# Substitutions in a minibinder against a DUF374 domain-containing protein

The target was a DUF374 domain-containing protein from Thermodesulfobacteriota.

Target sequence: MTLKINQILASRSAQLLLYKFIRLYSLTYRLEVQNEGEWLDDYLHNNASIVLCVHHQQFFPAIRYFQRYKKYKPGLMISQSKDGEFIAGVANRSGWTTVRGSSSKGGQEALKGMIDHLAMYRLAGHIIDGPRGPFGVVKPGAIRLAHATNSAIVPFYTRTDRAWYARSWDKFSLPKPFSKVVLRFGEKIVFQQTDTSEAFEAQRKALEEIMFHGNEKLKADVR

Starting binder sequence: SKEEEEHRLEIITLLKEEFSETLDMIIKMVGGNKKLRKELVNLVFEIFKGMSKAFFENGLITGKDFDDLVEEFSRIKKEKLKEN

Predicted complex (target, then binder):
């Protein structure tokens, strides 16, 4: 039986090789990290529960740095798609716990799993514009998770002085080898519980605006 | 600086670990074909040597680091080929 290309790309060996390539490739760039101390100190010393949030475009350059959080057992909610399988493979090999639904409507199941994870380990990551975008539009999941767990949201951004950008919806950023990459954490955001859908939507829009402006400010700072 | 030293050590550590693990994977994938195994192991050695040279040429590791890495890759390669 001849394996098809899709079966090869999904194989355990191919995922491992791609993970190894990602690790080695990311070591070529010079990483500068900004504003980590405040949220990390709260996590370590003030028992804070933290959800790190990023646009889909910008997560790749951060993967190398985030391996150091392995000892904190951070969680990542992953979709059931083939893209989700790839991301899950990379995350698990980086020491992150992946949380996935077990059914075709696994979104609620995955959210419940993330709530349980944050109750125990207090650190999670979330890609806020979802697996299919549109770019920069905040989905409700991060805020729902923050409400359910009394977690603070900490956005983060990456920018490089030299990159290739994909033409896809997420305008995926691939730093050129040996370029400078800046990883900037934004200010901690605490969203109070809401009683109405209008109040929740206002929070979603506020997060969307904060992350848009944070991204634009980093873009201006890294020329 | 402290950040530059941390990055340097991260490069050195990862290159050694990934080289050894990649050789184990290649040996497992090719099975008992000793000629193919030796050719692929030598190719991986040259690839890792080239990557280490690029890190040195871009100022991320020292010349001594590069020499030490190549020496370690050679030792690992001999060990993996000797077992079979």
């Amino acid at each position: 039986m001849t394996l098809k290309i899709n079966q090869i790309l999904a194989s355990r060996s191919a995922q491992l090789l791609l993970y190894k390539f990602i690790r080695l490739y990311s070591l070529t760039y010079r990483l500068e990290v900004q504003n980590e101390g405040e949220w990390l100190d709260d996590y370590l010393h003030n028992n804070a529960s933290i959800v790190l949030c990023v646009h889909h475009q910008q997560f790749f350059p951060a993967i190398r740095y985030f391996q150091r959080y392995k000892k904190y057992k951070p969680g990542l909610m992953i979709s059931q798609s083939k893209d989700g399988e790839f991301i899950a493979g990379v995350a698990n090999r980086s020491g992150w716990t992946t949380v996935r639904g077990s059914s075709s409507k696994g979104g609620q199941e995955a959210l419940k799993g993330m709530i349980d994870h944050l109750a125990m380990y207090r650190l999670a990551g979330h890609i806020i514009d979802g697996p299919r975008g549109p770019f920069g539009v905040v989905k409700p999941g991060a805020i729902r998770l923050a409400h359910a767990t009394n977690s603070a949201i900490v956005p983060f951004y990456t920018r490089t002085d030299r990159a290739w950008y994909a033409r896809s919806w997420d305008k995926f950023s691939l730093p050129k080898p040996f370029s400078k990459v800046v990883l900037r954490f934004g200010e901690k955001i605490v969203f109070q519980q809401t009683d109405t859908s209008e109040a929740f939507e206002a929070q979603r829009k506020a997060l969307e605006e904060i992350m848009f402006h944070g991204n634009e400010k980093l873009k201006a700072d890294v020329r | 600086s402290k950040e530059e030293e941390e990055h340097r050590l991260e490069i050195i550590t990862l290159l050694k670990e990934e080289f050894s693990e990649t050789l184990d994977m290649i040996i497992k994938m090719v099975g008992g074909n000793k000629k193919l195994r030796k050719e692929l192991v030598n190719l991986v050695f040259e690839i890792f040597k080239g990557m280490s040279k690029a890190f040195f040429e871009n100022g991320l590791i020292t010349g001594k680091d590069f020499d030490d890495l190549v020496e370690e890759f050679s030792r690992i390669k001999k060990e993996k080929l000797k077992e079979n």

All structures were computed models of the complex, and all binding outcomes were predictions rather than measurements.

## Contacts around target K20, L27 and F178

The first candidate combined E21Q and N58D. Binder E21 had formed a salt bridge with target K20, while N58 made a backbone hydrogen bond to target R30 and rested against F178. The candidate came out behind in the prediction, so the starting design remained the parent. Q21 hydrogen-bonded to K20, and D58 kept its contacts and added a salt bridge to R30, which evidently brought no net benefit.

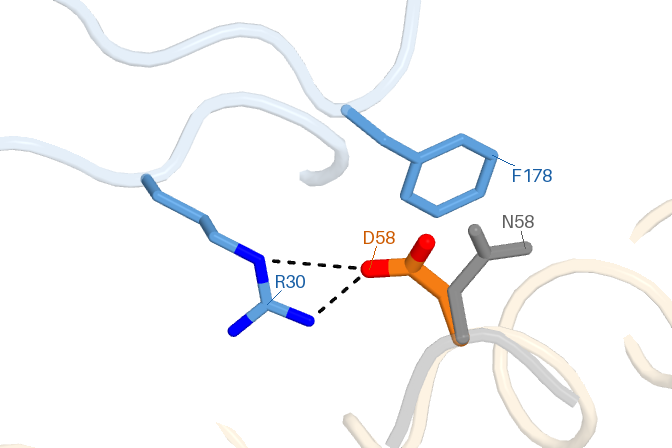
N58D beside target R30 and F178, with the old side chain gray, the new one orange and target residues blue. In every panel, a dashed line is a polar contact in that particular model; the discussion ignores those that don't recur across predictions.

E21K and F55L altered the same K20 partner and a ring lying against target L27, T28 and F178. The pair was computed to be strongly unfavorable. No reliable binding pose emerged; repulsion from K20 and loss of the ring may both have contributed.

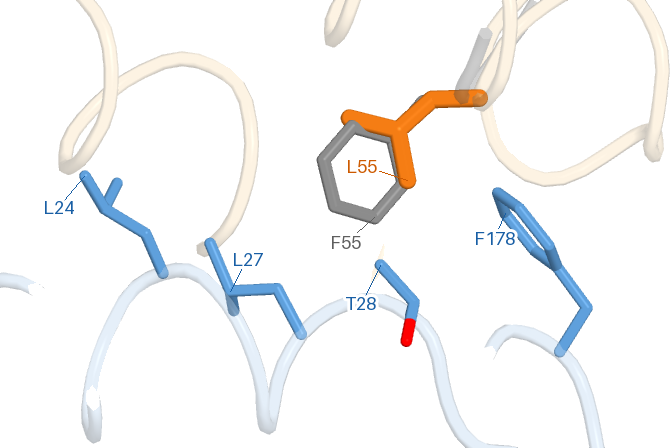
F55L with target L24, L27, T28 and F178.

E10R replaced a glutamate resting on target L27, and N58F the asparagine contacting target R30 and F178. The prediction put this candidate far behind. The binder could not be placed confidently, perhaps because arginine suited the nearby target arginines poorly or phenylalanine crowded its site.

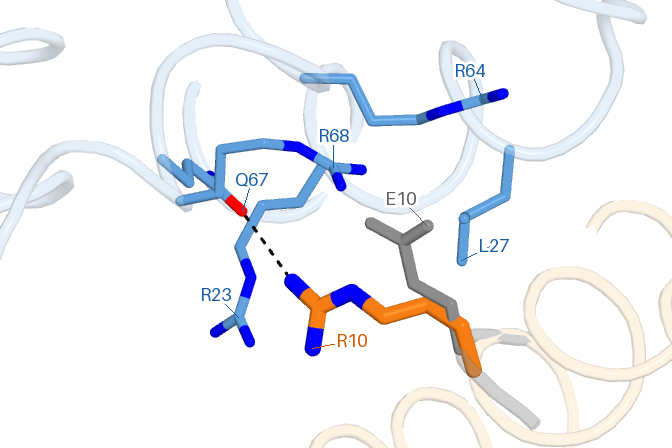
E10R with target R23, L27, R64, Q67 and R68.

T22L changed a threonine that grazed target K20, while F55I replaced the ring against target L27, T28 and F178. Together they were computed to be unfavorable. L22 only brushed target L17, and I55 retained just F178, suggesting that a branched aliphatic side chain could not span this patch.

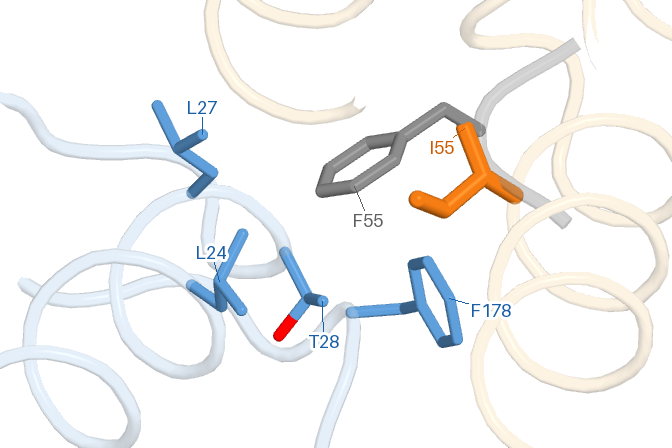
F55I with target L24, L27, T28 and F178.

## The flanking arginines and the target helix

E6L replaced the salt-bridge partner of target R68, and L60M a loop residue touching target T28, R30 and F178. The candidate came out about level in the prediction and was not retained. M60 preserved the loop contacts while L6 made no steady contact, so the R68 bridge appeared dispensable.

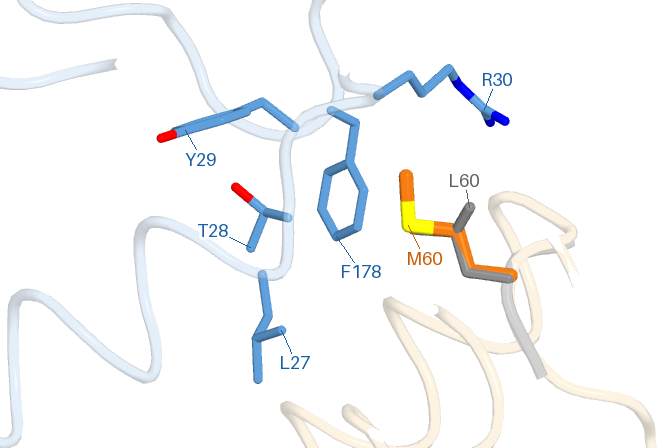
L60M with target L27, T28, Y29, R30 and F178.

E10D, E21Q and F48N changed residues that contacted target L27, K20 and L24, respectively. Their computed effect was roughly neutral, and the parent stayed. D10 scarcely reached L27, Q21 hydrogen-bonded to K20, and N48 had no stable partner. Binder E18 lost its contacts with target R23 and L24, but binder F55 gained L24, possibly compensating.

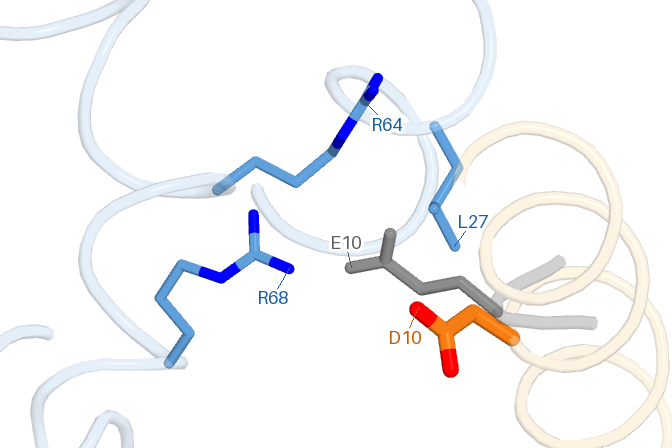
E10D with target L27, R64 and R68.

E10Y and M51N replaced side chains lying on target L27 and L24, respectively. This candidate fell behind in the prediction. Its pose was uncertain; added bulk beside L27 or a polar amide against the hydrophobic L24 could have been responsible.

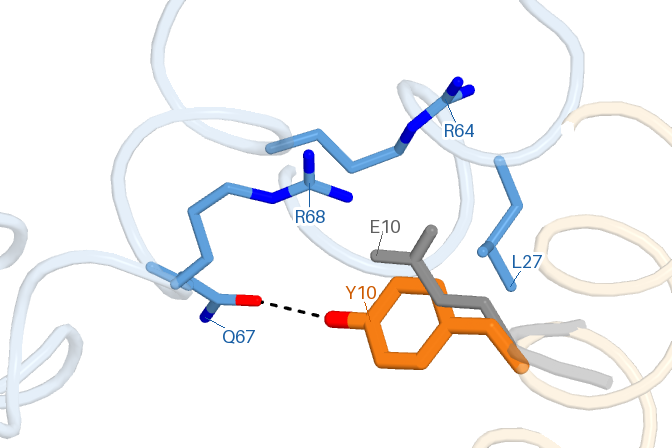
E10Y with target L27, R64, Q67 and R68.

S20D changed a binder serine with no steady target contact, and T22I the threonine at the edge of target K20. The pair came out ahead in the prediction, and both were carried forward. D20 remained unengaged, whereas I22 packed against K20. Hydrophobic contact with the lysine's hydrocarbon stem was a plausible explanation, although neither substitution was tested alone.

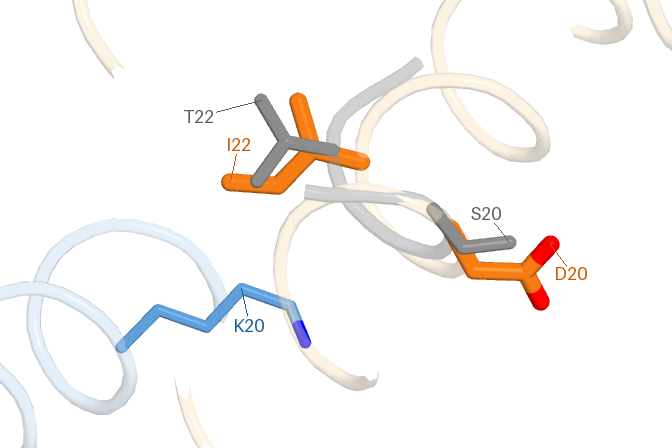
T22I and S20D with target K20.

## Along the binder's first helix

H7W, E10W and M25V were made together on the new parent. Binder H7 had hydrogen-bonded to the backbone of target L27, both H7 and E10 had packed against that leucine, and M25 had covered target L16 and L17. The combination was computed to be highly unfavorable. It yielded no dependable pose, possibly because two tryptophans overcrowded the surface around L27.

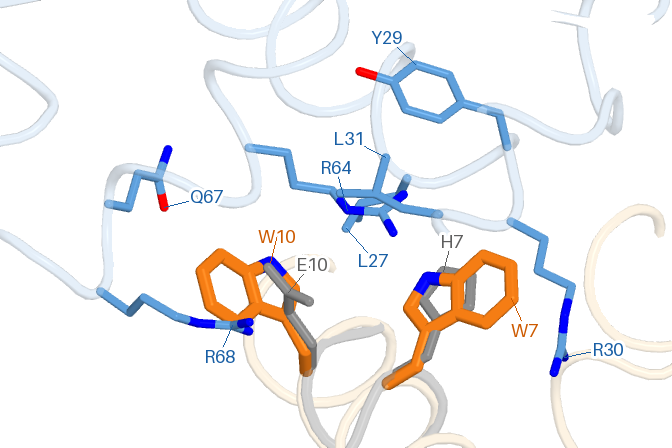
H7W and E10W with target residues including L27, R64 and R68.

L14M replaced a leucine spanning target R23, L24 and L27, and L15M one touching L24. The prediction hardly moved, and neither was kept. M14 lost L24 and M15 only skimmed it, but a new salt bridge between binder E10 and target R64 may have offset this.

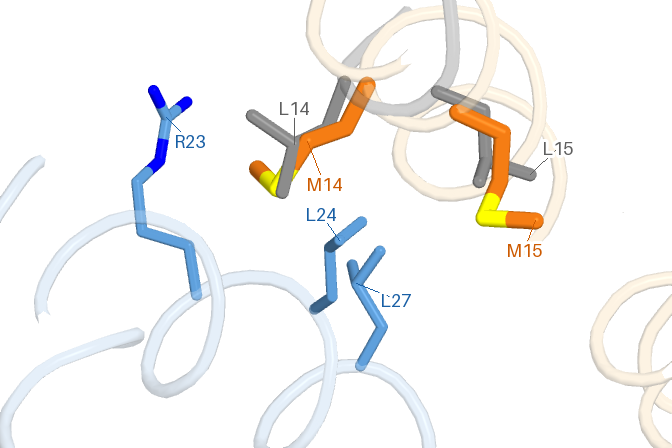
L14M and L15M with target R23, L24 and L27.

The next candidate carried E4N, I11G and E18P. Binder E4 had no regular partner, I11 lay on target L27, and E18 packed against target K20 and L24 while forming a salt bridge with R23. It came out far behind in the prediction. No convincing pose was found. Glycine and proline both tend to destabilize helices, and here they also removed contacting side chains.

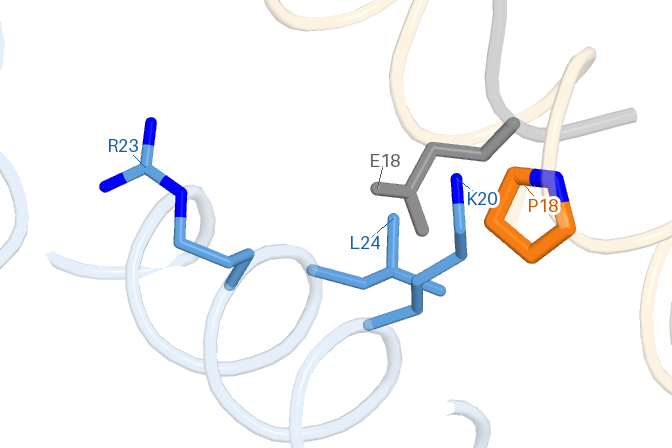
E18P with target K20, R23 and L24.

## The patch between target L27 and F178

H7M removed the histidine that hydrogen-bonded to the target L27 backbone, and A54V enlarged an alanine facing target F178. The computed result was strongly unfavorable. The binder's placement was unresolved, and either the missing hydrogen bond or crowding at F178 might have explained the loss.

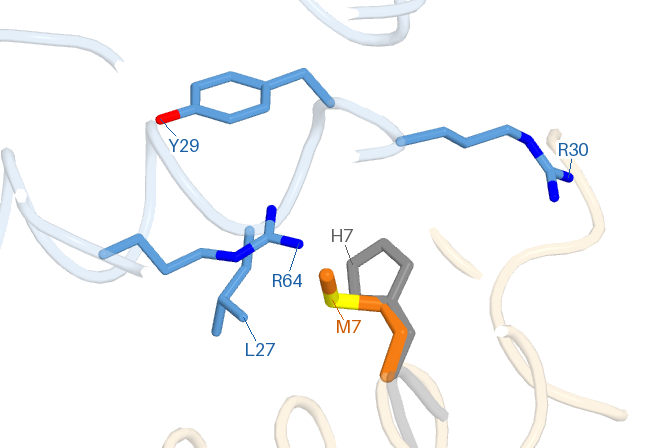
H7M, with the variant overlaid on the parent's pose, beside target L27, Y29, R30 and R64.

L14V shortened the leucine across target R23, L24 and L27, while F55H exchanged the ring against target L27, T28 and F178. This candidate was computed to be favorable and became the parent. V14 retained R23 and L27, and H55 kept the phenylalanine's contacts. Binder E10 gained packing and a salt bridge with target R64, and binder L15 shifted from L24 to L27. Histidine probably fitted because it preserved a flat ring, but the gain could not be assigned to either substitution.

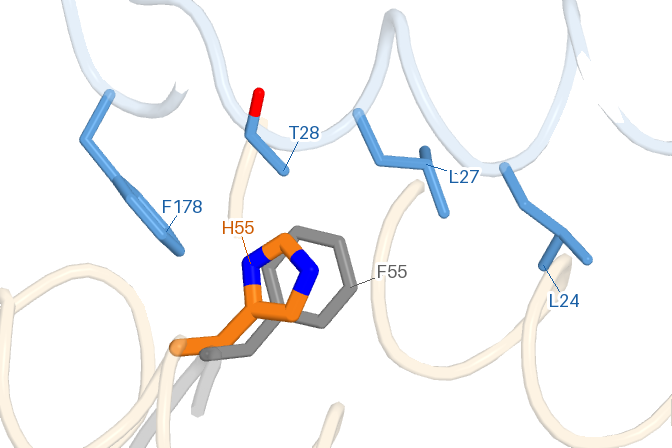
F55H with target L24, L27, T28 and F178.

I11V, A54P and H55N followed. Binder I11 had touched target L27, A54 had touched F178, and H55 had reached both as well as T28. The prediction placed the candidate behind its parent. V11 and P54 kept their partners, but N55 only grazed T28 and F178, and binder L15 lost L27. Removal of the ring, or proline strain in the second helix, was a likely cause.

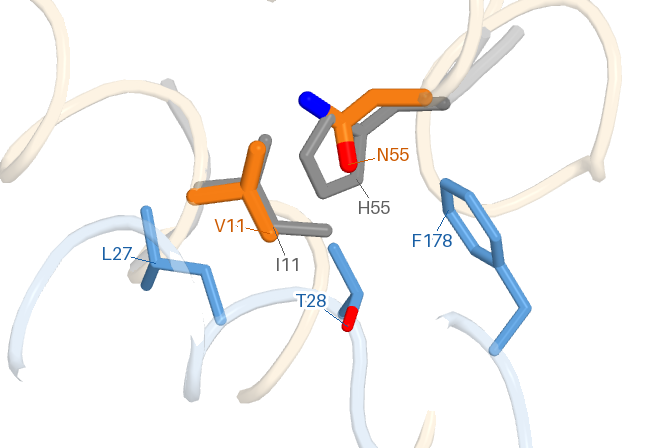
H55N and I11V with target L27, T28 and F178.

## Outlying binder positions and target L24

K28P and V30T changed first-helix residues that lacked steady target contacts. They were computed to be about neutral and were not adopted. Neither new residue engaged the target, and binder M25 lost its contact with target K20 at no evident cost.

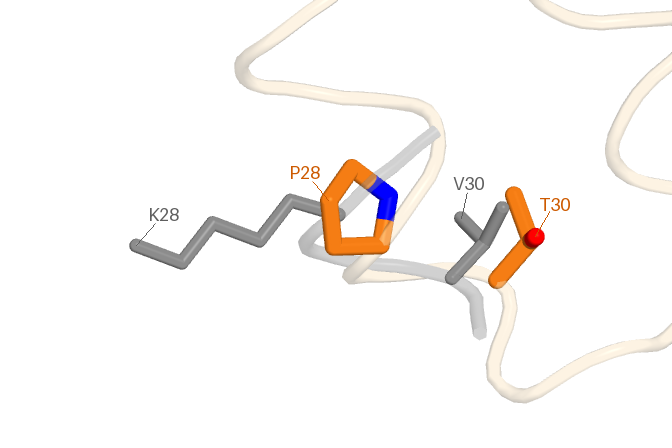
K28P and V30T, with no target residue near enough to draw.

L15F enlarged a leucine resting on target L27, while E39K and E71K reversed charges at noncontacting positions in the binder's second and third helices. The candidate came out ahead in the prediction, and all three substitutions were retained. F15 reached both L24 and L27, and the lysines made no lasting contact. Binder H7 gained packing against L27, while E18 and H55 lost packing against target R23 and L27, respectively. Broader coverage of the leucines probably helped, though a contribution from overall charge could not be excluded.

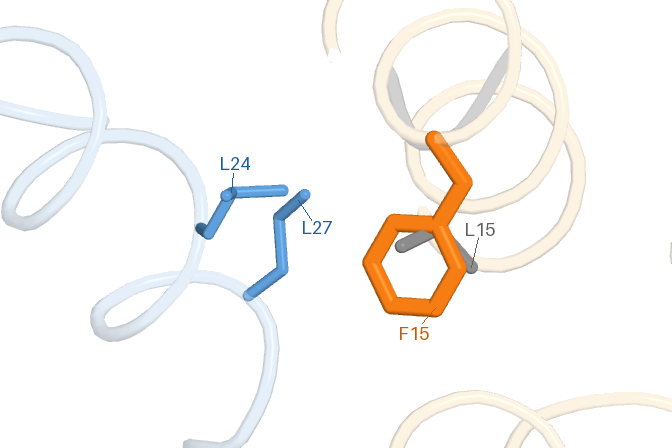
L15F with target L24 and L27.

K28P and V30T were then made on this parent, where both positions still lacked target partners. The prediction was essentially unchanged, and the parent was kept. P28 and T30 stayed out of the interface, which may explain why even a proline was tolerated.

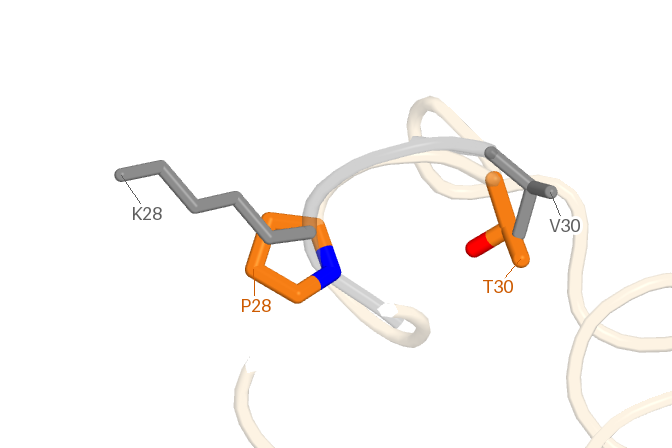
K28P and V30T, with no target residue within drawing range.

## The interface as a whole

The best design carried L14V, L15F, S20D, T22I, E39K, F55H and E71K. It came out far ahead of the starting design in the prediction, with a confidently modeled interface.

Final binder sequence: SKEEEEHRLEIITVFKEEFDEILDMIIKMVGGNKKLRKKLVNLVFEIFKGMSKAHFENGLITGKDFDDLVKEFSRIKKEKLKEN

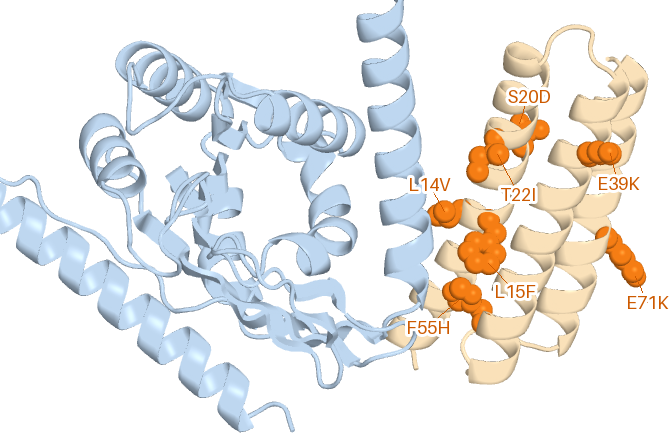
The final complex, with the target pale blue, the binder pale orange and side chains that differ from the start as orange spheres.

The predictions favored hydrophobic coverage of the target helix. Binder I11, V14 and F15 gathered around target L27; F15, F48 and M51 covered target L24; I22 met target K20; and M25 extended to target L16 and L17. Alongside them, binder E17, E18 and E21 supplied negative charge for target K20 and R23. Around target F178, the favored binder had a flat ring at position 55, a small A54, and a leucine or methionine at 60. Binder H7 and N58 provided backbone hydrogen bonds at target L27 and R30.

Candidates fared worse in the predictions when they had a bulky residue at binder position 10, lysine at 21, asparagine at 51, no ring at 55, a replacement for H7, A54 or N58, or glycine or proline at a helical contact. Because substitutions always came in groups, these single-position preferences remained inferences.